The target is ferredoxin: MADLSLKWKQNMHGKMFVDQSCIACDACVLAAPDNFKMDEDEGHAFVSKQPASAEEEAACKEAMDGCPVEAIGDFGEQEEA

The starting antibody Fv, numbered sequentially along its heavy (H:) and light (L:) chains: VH: QVQLQQSGPGLVKPSGTLSLTCAVSGASSSINVYDSWVRQSPGRGLEWIGGIWFIGNPYYSPSLKSRVTMSVDQPKNQFSLHLTSVTAADTAVYYCARWDRGREYWGQGTLVTVSS VL: DIQLTQSPSSLSVSVGDRVTITCRASQANIGMMAWYQQKPGKAPKLLLYAISKLQSGVPSRFSGSGSGTDFTLTISSLQPEDFATYYCQHWNRLSFFGGGTKVEIK

Computed backbone of the complex, before any changes:
């Protein structure tokens, strides 16, 4: 499960986020190309756009479910405990 | 240049424990790596044993999960495999691998024979 | 658990041939799909990851494609150094390899 306290600051504010466990495997960018981008210089993905349609919501869920290292969460608007 | 050097005994008695270590050199240590072990029985395909990333979160092959443990020694840039209760079916070449941001590096392989 | 079925299990081909290897997953699942090359006595070498992204230093004659359950590795014009066994891999927490495809000289 992704860790909200480890989210990358590059993530656009919202429910979807990438945390620091990301290993730059590109699977999320493939699944949801409108919502995730790879920062090639820093070596991790980030949320470039929060999902804005039912299609994008489904794509982001697929990206989260397909992350090999569980680096993507959908609770980015919750406060850190 | 990144190199993965494997070490550990090549002969293990039945019911014993197979223990291998992979030492990584030639690159800066990164907390965003994925370390894994893969084996290949003689004349057969590749079998993933397990992987570990982000300190303390390993996943293991369902068929081996009850007998396998992996560990990371981050200061030494090393990771290890322990497989308990071995039988002849565990005879294989064992490889370590590290995924580092789109590049994957492999050890030289270690033939481990389980024989009395 | 994902089972990966590669076909064919072996190919007999000539230098210059176009080679296509398929990998079929037992269920549709978004995860990391990769392709490896292995030569006798050597560790596997990553060729492609995320279906179609070339590993650094891999020649552009290698390409990957696919979606859902069906994935392919293509070598557009086989070179002498490409005779090897090729494996697909699916990775999402757990990892699974296909059974391999041996590409042999005709």
């Amino acid at each position: 499960m992704a860790d909200l306290s480890l989210k990358w600051k590059q993530n656009m504010h919202g429910k979807m986020f990438v945390d620091q466990s990301c290993i730059a495997c590109d699977a999320c960018v493939l699944a949801a190309p409108d919502n995730f981008k790879m920062d090639e210089d820093e070596g991790h993905a980030f949320v470039s756009k929060q999902p804005a349609s039912a299609e994008e919501e489904a794509a982001c869920k697929e990206a989260m479910d397909g992350c090999p290292v569980e680096a993507i969460g959908d609770f980015g608007e919750q406060e850190e405990a | 240049q990144v190199q993965l050097q494997q070490s550990g005994p090549g002969l293990v008695k039945p019911s014993g424990t197979l223990s291998l270590t992979c030492a990584v050199s030639g690159a800066s240590s990164s907390i965003n790596v994925y370390d894994s072990w893969v084996r290949q029985s003689p004349g057969r395909g590749l079998e993933w044993i397990g992987g570990i990333w982000f300190i303390g979160n390993p996943y293991y092959s369902p068929s081996l999960k009850s007998r396998v443990t992996m560990s990371v020694d981050q200061p030494k840039n090393q990771f290890s495999l322990h497989l308990t209760s071995v039988t002849a079916a565990d005879t294989a070449v064992y490889y370590c691998a590290r995924w580092d941001r789109g590049r994957e590096y492999w050890g030289q392989g270690t033939l481990v024979t389980v024989s009395s | 658990d994902i089972q990966l079925t590669q076909s064919p299990s072996s190919l007999s081909v000539s230098v210059g041939d176009r080679v296509t290897i398929t990998c079929r997953a037992s269920q549709a699942n978004i995860g990391m799909m990769a392709w490896y090359q292995q030569k006798p006595g050597k560790a596997p070498k990553l060729l492609l990851y995320a279906i179609s992204k070339l590993q650094s230093g891999v020649p552009s004659r290698f390409s990957g494609s696919g979606s859902g359950t069906d994935f392919t590795l293509t070598i557009s014009s086989l070179q002498p150094e490409d005779f090897a066994t090729y494996y697909c891999q699916h990775w999402n927490r757990l990892s699974f390899f296909g059974g391999g495809t041996k590409v042999e000289i005709k």

Every structure and binding outcome here is a prediction from computed complexes, not a measurement.

## Candidate 1: CDR-L3

What follows from changing W to S at position L:91 and N to D at position L:92?

Prediction: Binding is expected to diminish sharply, and no reliable pose emerges. In the starting design, L:W91 lies against target I23 and P68, while L:N92 touches G66 and hydrogen-bonds to the D65 backbone. Serine offers little nonpolar surface, and aspartate may be repelled by D65.

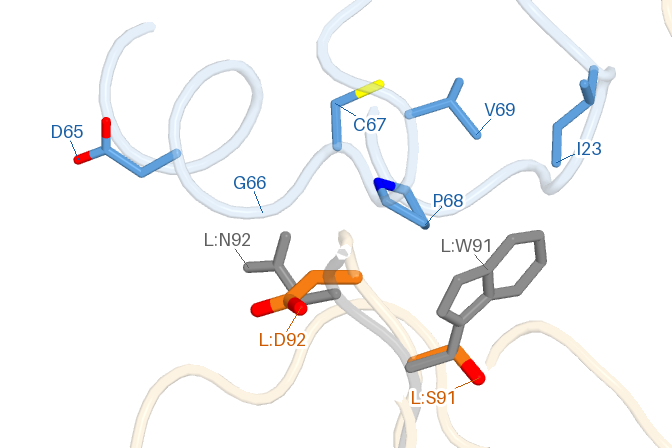
The L:91 and L:92 edits are overlaid on the earlier pose near target I23, D65 and P68, with old side chains gray, new ones orange and target residues blue. In every panel, a dashed line is a polar contact in that particular model; the discussion ignores those that don't recur across predictions.

## Candidate 2: Around CDR-L2

What about Y to F at position L:49 and I to F at position L:51?

Prediction: The pair is predicted to be severely damaging. Framework residue L:Y49 originally rests on target C25, and L:I51 on L30. Losing a hydroxyl or adding a bulky ring could spoil that fit, but the variant's placement is too uncertain to tell.

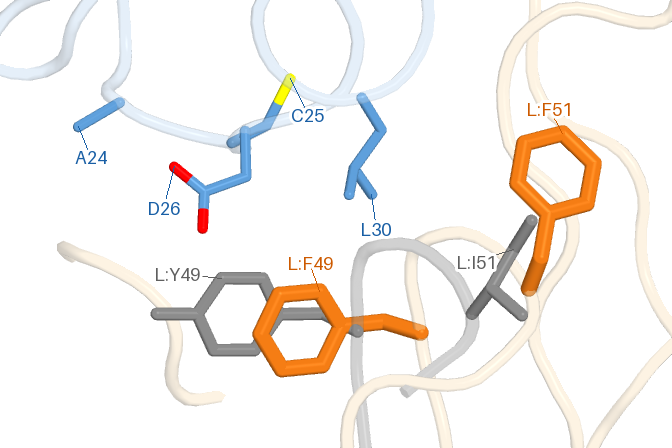
Phenylalanines at L:49 and L:51 appear with target C25, D26 and L30.

## Candidate 3: CDR-H1 and CDR-H2

How do I to V at position H:31, N to G at position H:32 and P to T at position H:58 fare?

Prediction: Together they are predicted to boost binding, and this becomes the running best. H:V31 meets target W8, whereas isoleucine had no lasting contact. H:G32 grazes C22 and I23, much as asparagine did, and H:58 still has no stable partner. Elsewhere, L:R93 loses its hydrogen bond to the D65 backbone. Smaller side chains may let CDR-H1 settle against W8, though no edit is tested alone.

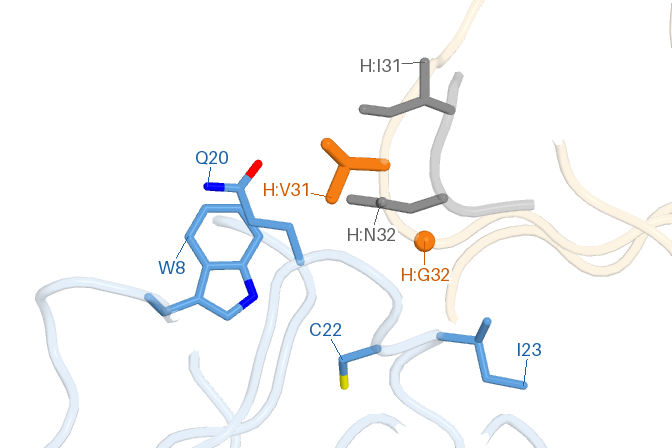
H:V31 and H:G32 are shown with target W8, Q20, C22 and I23.

## Candidate 4: CDR-H2 and CDR-L3

What comes of I to L at position H:55, N to R at position L:92 and R to Y at position L:93?

Prediction: Modeled binding falls far below the running best. The binder adopts a different pose, with H:55 moving from target S21 to A58 and E62. L:92 trades D65 and G66 for salt bridges with D26 and E40, while L:93 leaves P68 and E70 for L30. The new charge pairs apparently cannot replace the original CDR-L3 contacts.

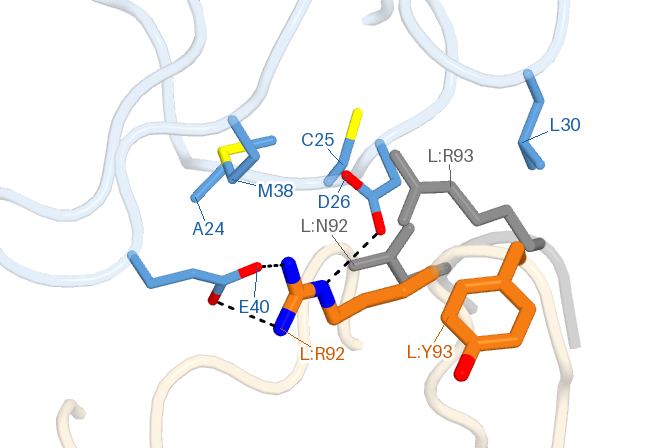
L:R92 and L:Y93 appear near target D26, L30 and E40, with the old binder overlaid on the new pose.

## Candidate 5: CDR-H1 and CDR-H2

What happens with V to S at position H:31, G to N at position H:32 and W to F at position H:53?

Prediction: A large loss of binding is predicted. H:N32 gains a hydrogen bond to the target's S21 backbone, and H:F53 meets I23 and V69, where tryptophan no longer has a stable contact. However, H:S31 gives up W8, which suggests that this nonpolar contact matters.

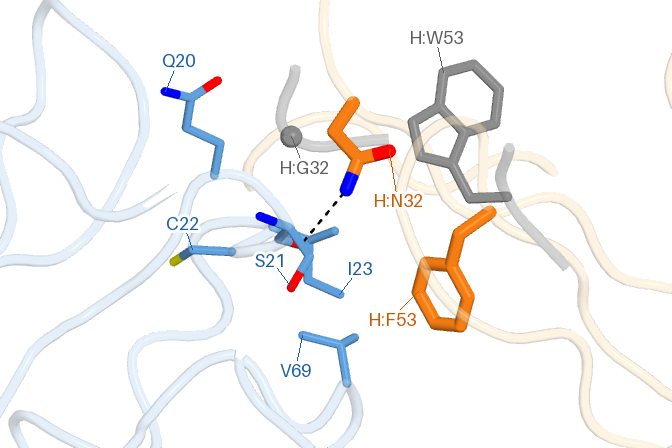
H:N32 and H:F53 are drawn with target S21, I23 and V69.

## Candidate 6: CDR-H1 and the light framework

What is the effect of G to R at position H:32 and Y to H at position L:49?

Prediction: These edits are predicted to diminish binding greatly. H:R32 reaches target W8 and hydrogen-bonds to the E42 and G43 backbones, but H:V31 loses W8. L:H49 exchanges packing on C25 for a hydrogen bond to D26. The added polar bonds seem a poor trade for the lost packing.

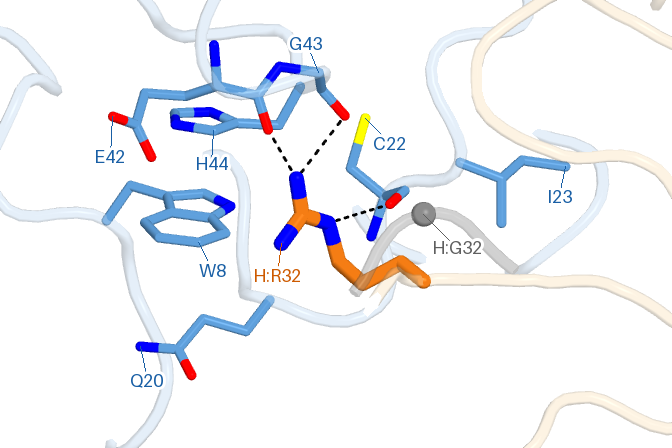
Arginine at H:32 is shown with target W8, E42 and G43.

## Candidate 7: CDR-H1 and CDR-L3

How does the binder respond to Y to L at position H:34 and R to I at position L:93?

Prediction: The combination is predicted to be highly damaging. H:L34 loses tyrosine's contact with target V69. L:I93 keeps the backbone hydrogen bond to P68 and still touches E70, but lacks the charge for arginine's salt bridge to that glutamate. Either loss could contribute.

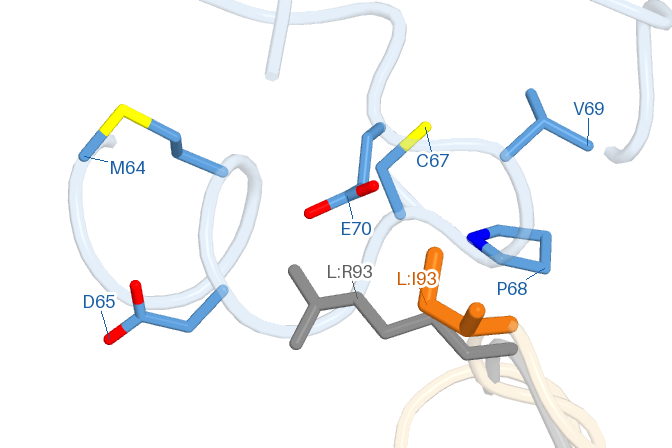
Isoleucine at L:93 appears beside target P68 and E70.

## Candidate 8: Three loops

What results from Y to R at position H:34, Y to N at position H:59 and I to P at position L:30?

Prediction: Expected binding drops steeply, with no dependable pose. In the running best, H:Y34 contacts target V69, H:Y59 hydrogen-bonds to E70, and L:I30 touches D65. Arginine suits a nonpolar partner poorly, asparagine has less reach, and proline may reshape CDR-L1.

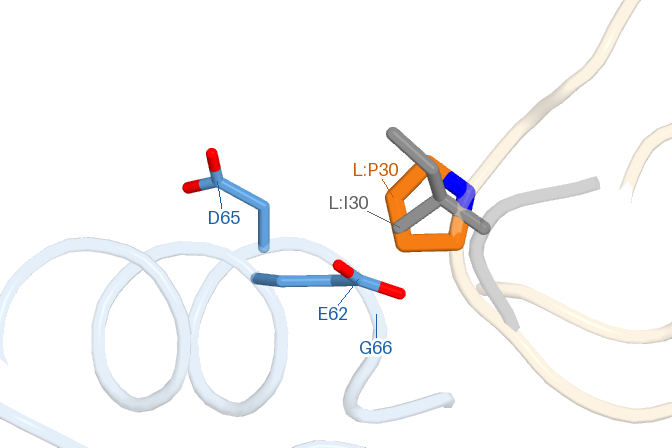
Proline at L:30 is overlaid on the earlier pose near target E62, D65 and G66.

## Candidate 9: CDR-H1 and CDR-L3

Where do V to L at position H:33 and N to Y at position L:92 lead?

Prediction: They are predicted to diminish binding substantially, leaving the pose unresolved. H:V33 only brushes target I23, while L:N92 fits against G66 and bonds to the D65 backbone. Both replacements are larger, so crowding is a possible cause.

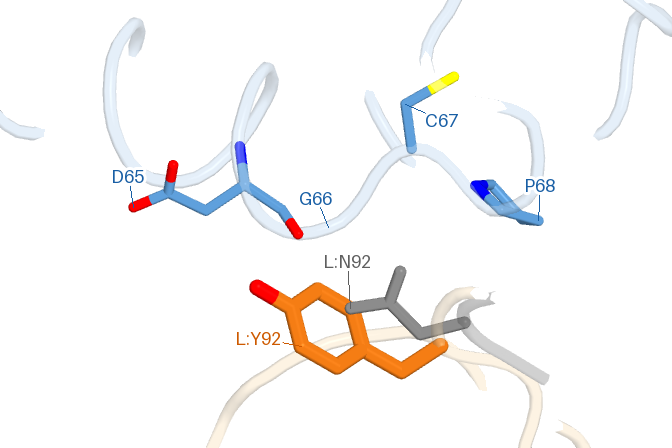
Tyrosine at L:92 is overlaid on the earlier pose beside target D65 and G66.

## Candidate 10: CDR-H2 and CDR-L2

What do I to L at position H:55 and A to G at position L:50 do?

Prediction: Binding is predicted to diminish, though less than with the earlier setbacks. H:L55 loses target S21. L:G50 gives up alanine's contact with D26 and merely skims C25 and L30, while the L:K53 salt bridge to D26 disappears. H:W53 gains Q20 and S21, and L:R93 regains its D65 hydrogen bond, apparently without making up the difference.

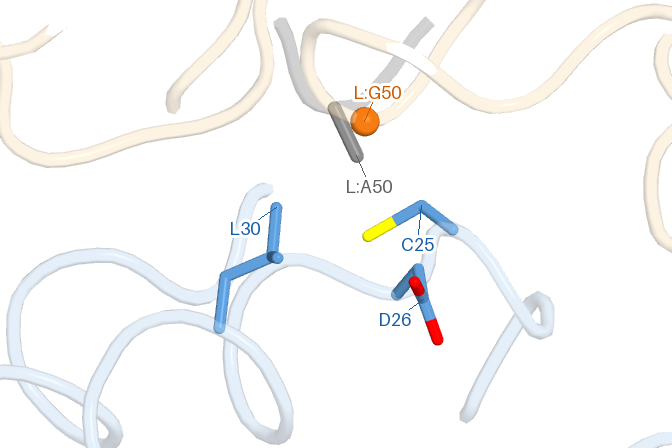
Glycine at L:50 is shown with target C25, D26 and L30.

## Candidate 11: Both CDR3 loops and the light framework

What about W to E at position H:99, Y to N at position L:49 and N to Y at position L:92?

Prediction: Severe damage to binding is predicted, and no credible pose is found. H:W99 normally covers target I23 and C25 and hydrogen-bonds to the I23 backbone, with L:Y49 also on C25. The edits remove both rings and bring negative charge toward an acidic target. They also replace L:N92, the partner of D65.

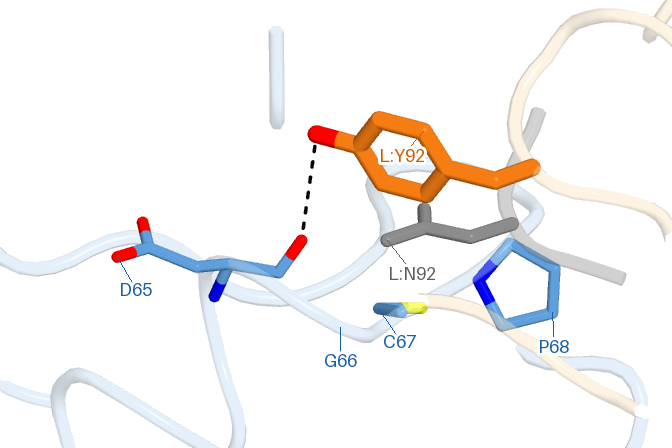
Tyrosine at L:92 is drawn with target D65, G66, C67 and P68.

## Candidate 12: Both CDR1 loops

How do Y to W at position H:34 and G to R at position L:31 fare?

Prediction: Computed binding diminishes markedly. H:W34 retains target V69. L:R31 packs against A27 and forms a salt bridge with E62, where glycine only grazed A27 and G66. Yet the pose shifts and H:I55 loses S21, so the added bulk may push the binder out of place.

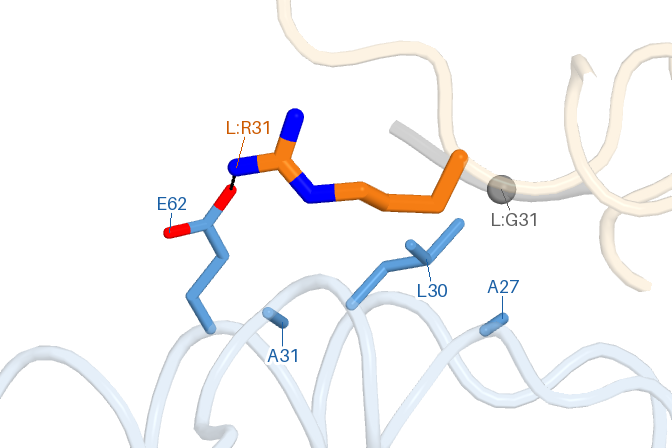
L:R31 appears near target A27 and E62, with the old binder overlaid on the new pose.

## Candidate 13: Both CDR3 loops

What follows from G to S at position H:102 and W to R at position L:91?

Prediction: The pair is predicted to be very damaging. H:S102 adds a hydrogen bond to the target's A24 backbone, which glycine only approached, but H:R101 loses A24 and H:I55 loses S21. L:R91 leaves I23 and scarcely reaches P68. A flexible, charged side chain probably covers this nonpolar patch less well than a ring.

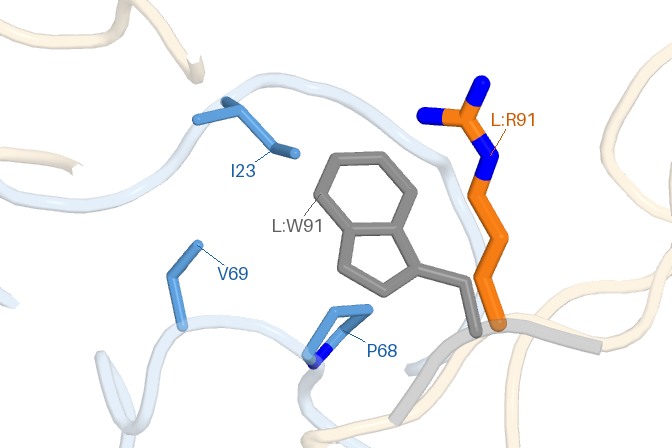
Arginine at L:91 is shown with target I23, P68 and V69.

## Candidate 14: CDR-L1 and CDR-L3

What is the effect of M to F at position L:33 and W to F at position L:91?

Prediction: These edits are predicted to be advantageous, and both enter the running best. L:F91 keeps target P68 but releases I23. Neither residue at L:33 holds a target contact, so any effect there is likely indirect. H:W53 gains V69 and H:F54 gains L6 and Q20, while H:Y34 loses V69 and H:I55 loses S21. Unlike serine or arginine, phenylalanine preserves an aromatic face for P68, which may explain why it is accommodated.

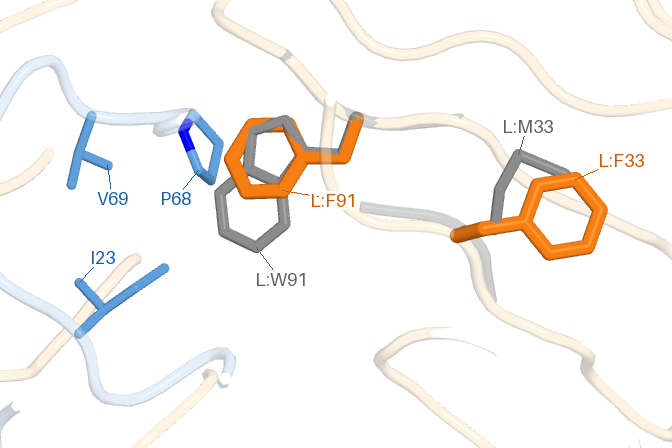
The L:F33 and L:F91 edits appear with target I23, P68 and V69.

## Candidate 15: CDR-H2

What comes of W to L at position H:53 and N to D at position H:57?

Prediction: A boost in binding is predicted, making this the running best. H:L53 keeps target V69 with a smaller side chain. H:D57 sits near the like-charged E70, whereas asparagine lightly touched S21. H:I55 gains Q20, but H:F54 loses L6 and Q20, and H:Y34 loses a contact with I23. These contacts do not readily explain the gain.

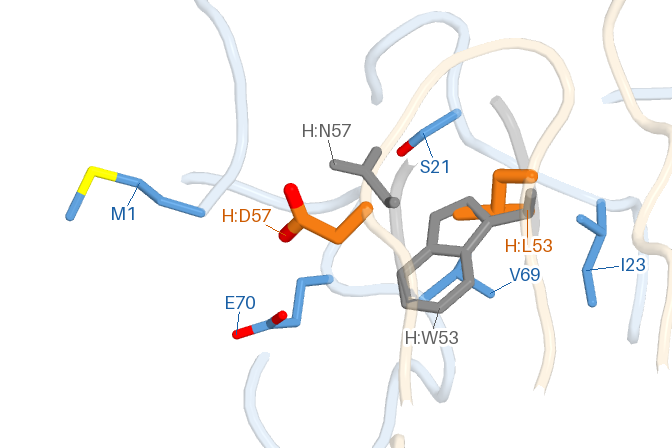
H:L53 and H:D57 are drawn with target S21, V69 and E70.

## The resulting design

Candidate 15 is the best overall, carrying the edits from candidates 3 and 14 along with its own. It has a confidently modeled interface and is predicted to bind far better than the start.

Its sequence is: VH: QVQLQQSGPGLVKPSGTLSLTCAVSGASSSVGVYDSWVRQSPGRGLEWIGGILFIGDTYYSPSLKSRVTMSVDQPKNQFSLHLTSVTAADTAVYYCARWDRGREYWGQGTLVTVSS VL: DIQLTQSPSSLSVSVGDRVTITCRASQANIGMFAWYQQKPGKAPKLLLYAISKLQSGVPSRFSGSGSGTDFTLTISSLQPEDFATYYCQHFNRLSFFGGGTKVEIK

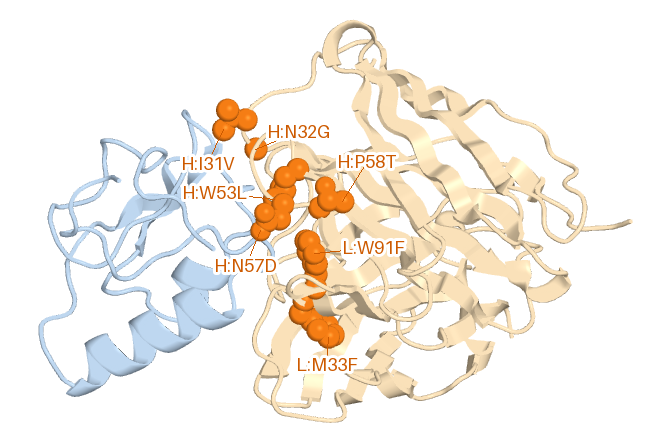
The final complex shows the target in pale blue, the binder in pale orange and the side chains that differ from the start as orange spheres.

## What this target wants

The predictions favor nonpolar cover for the target's exposed patches: aromatic H:W99 and L:Y49 around I23 and C25, and a ring at L:91 on P68. Aliphatic side chains suit H:31 on W8, H:53 on V69 and L:51 on L30, while small residues are favored at H:32 and L:50.

The favored polar contacts are specific. H:W99 bonds to the I23 backbone, L:N92 to the D65 backbone, and H:Y59 to E70 and the V69 backbone. L:R93 pairs its backbone with P68 and lies against E70, as L:K53 does against D26, although neither retains its salt bridge in the final model.

The predictions discourage replacing the central rings with polar or charged residues, swapping out L:N92, and adding arginine simply because the target is acidic. New hydrogen bonds and salt bridges repeatedly fail to make up for lost packing or a displaced pose. Since every candidate combines edits, these preferences for individual positions remain inferences.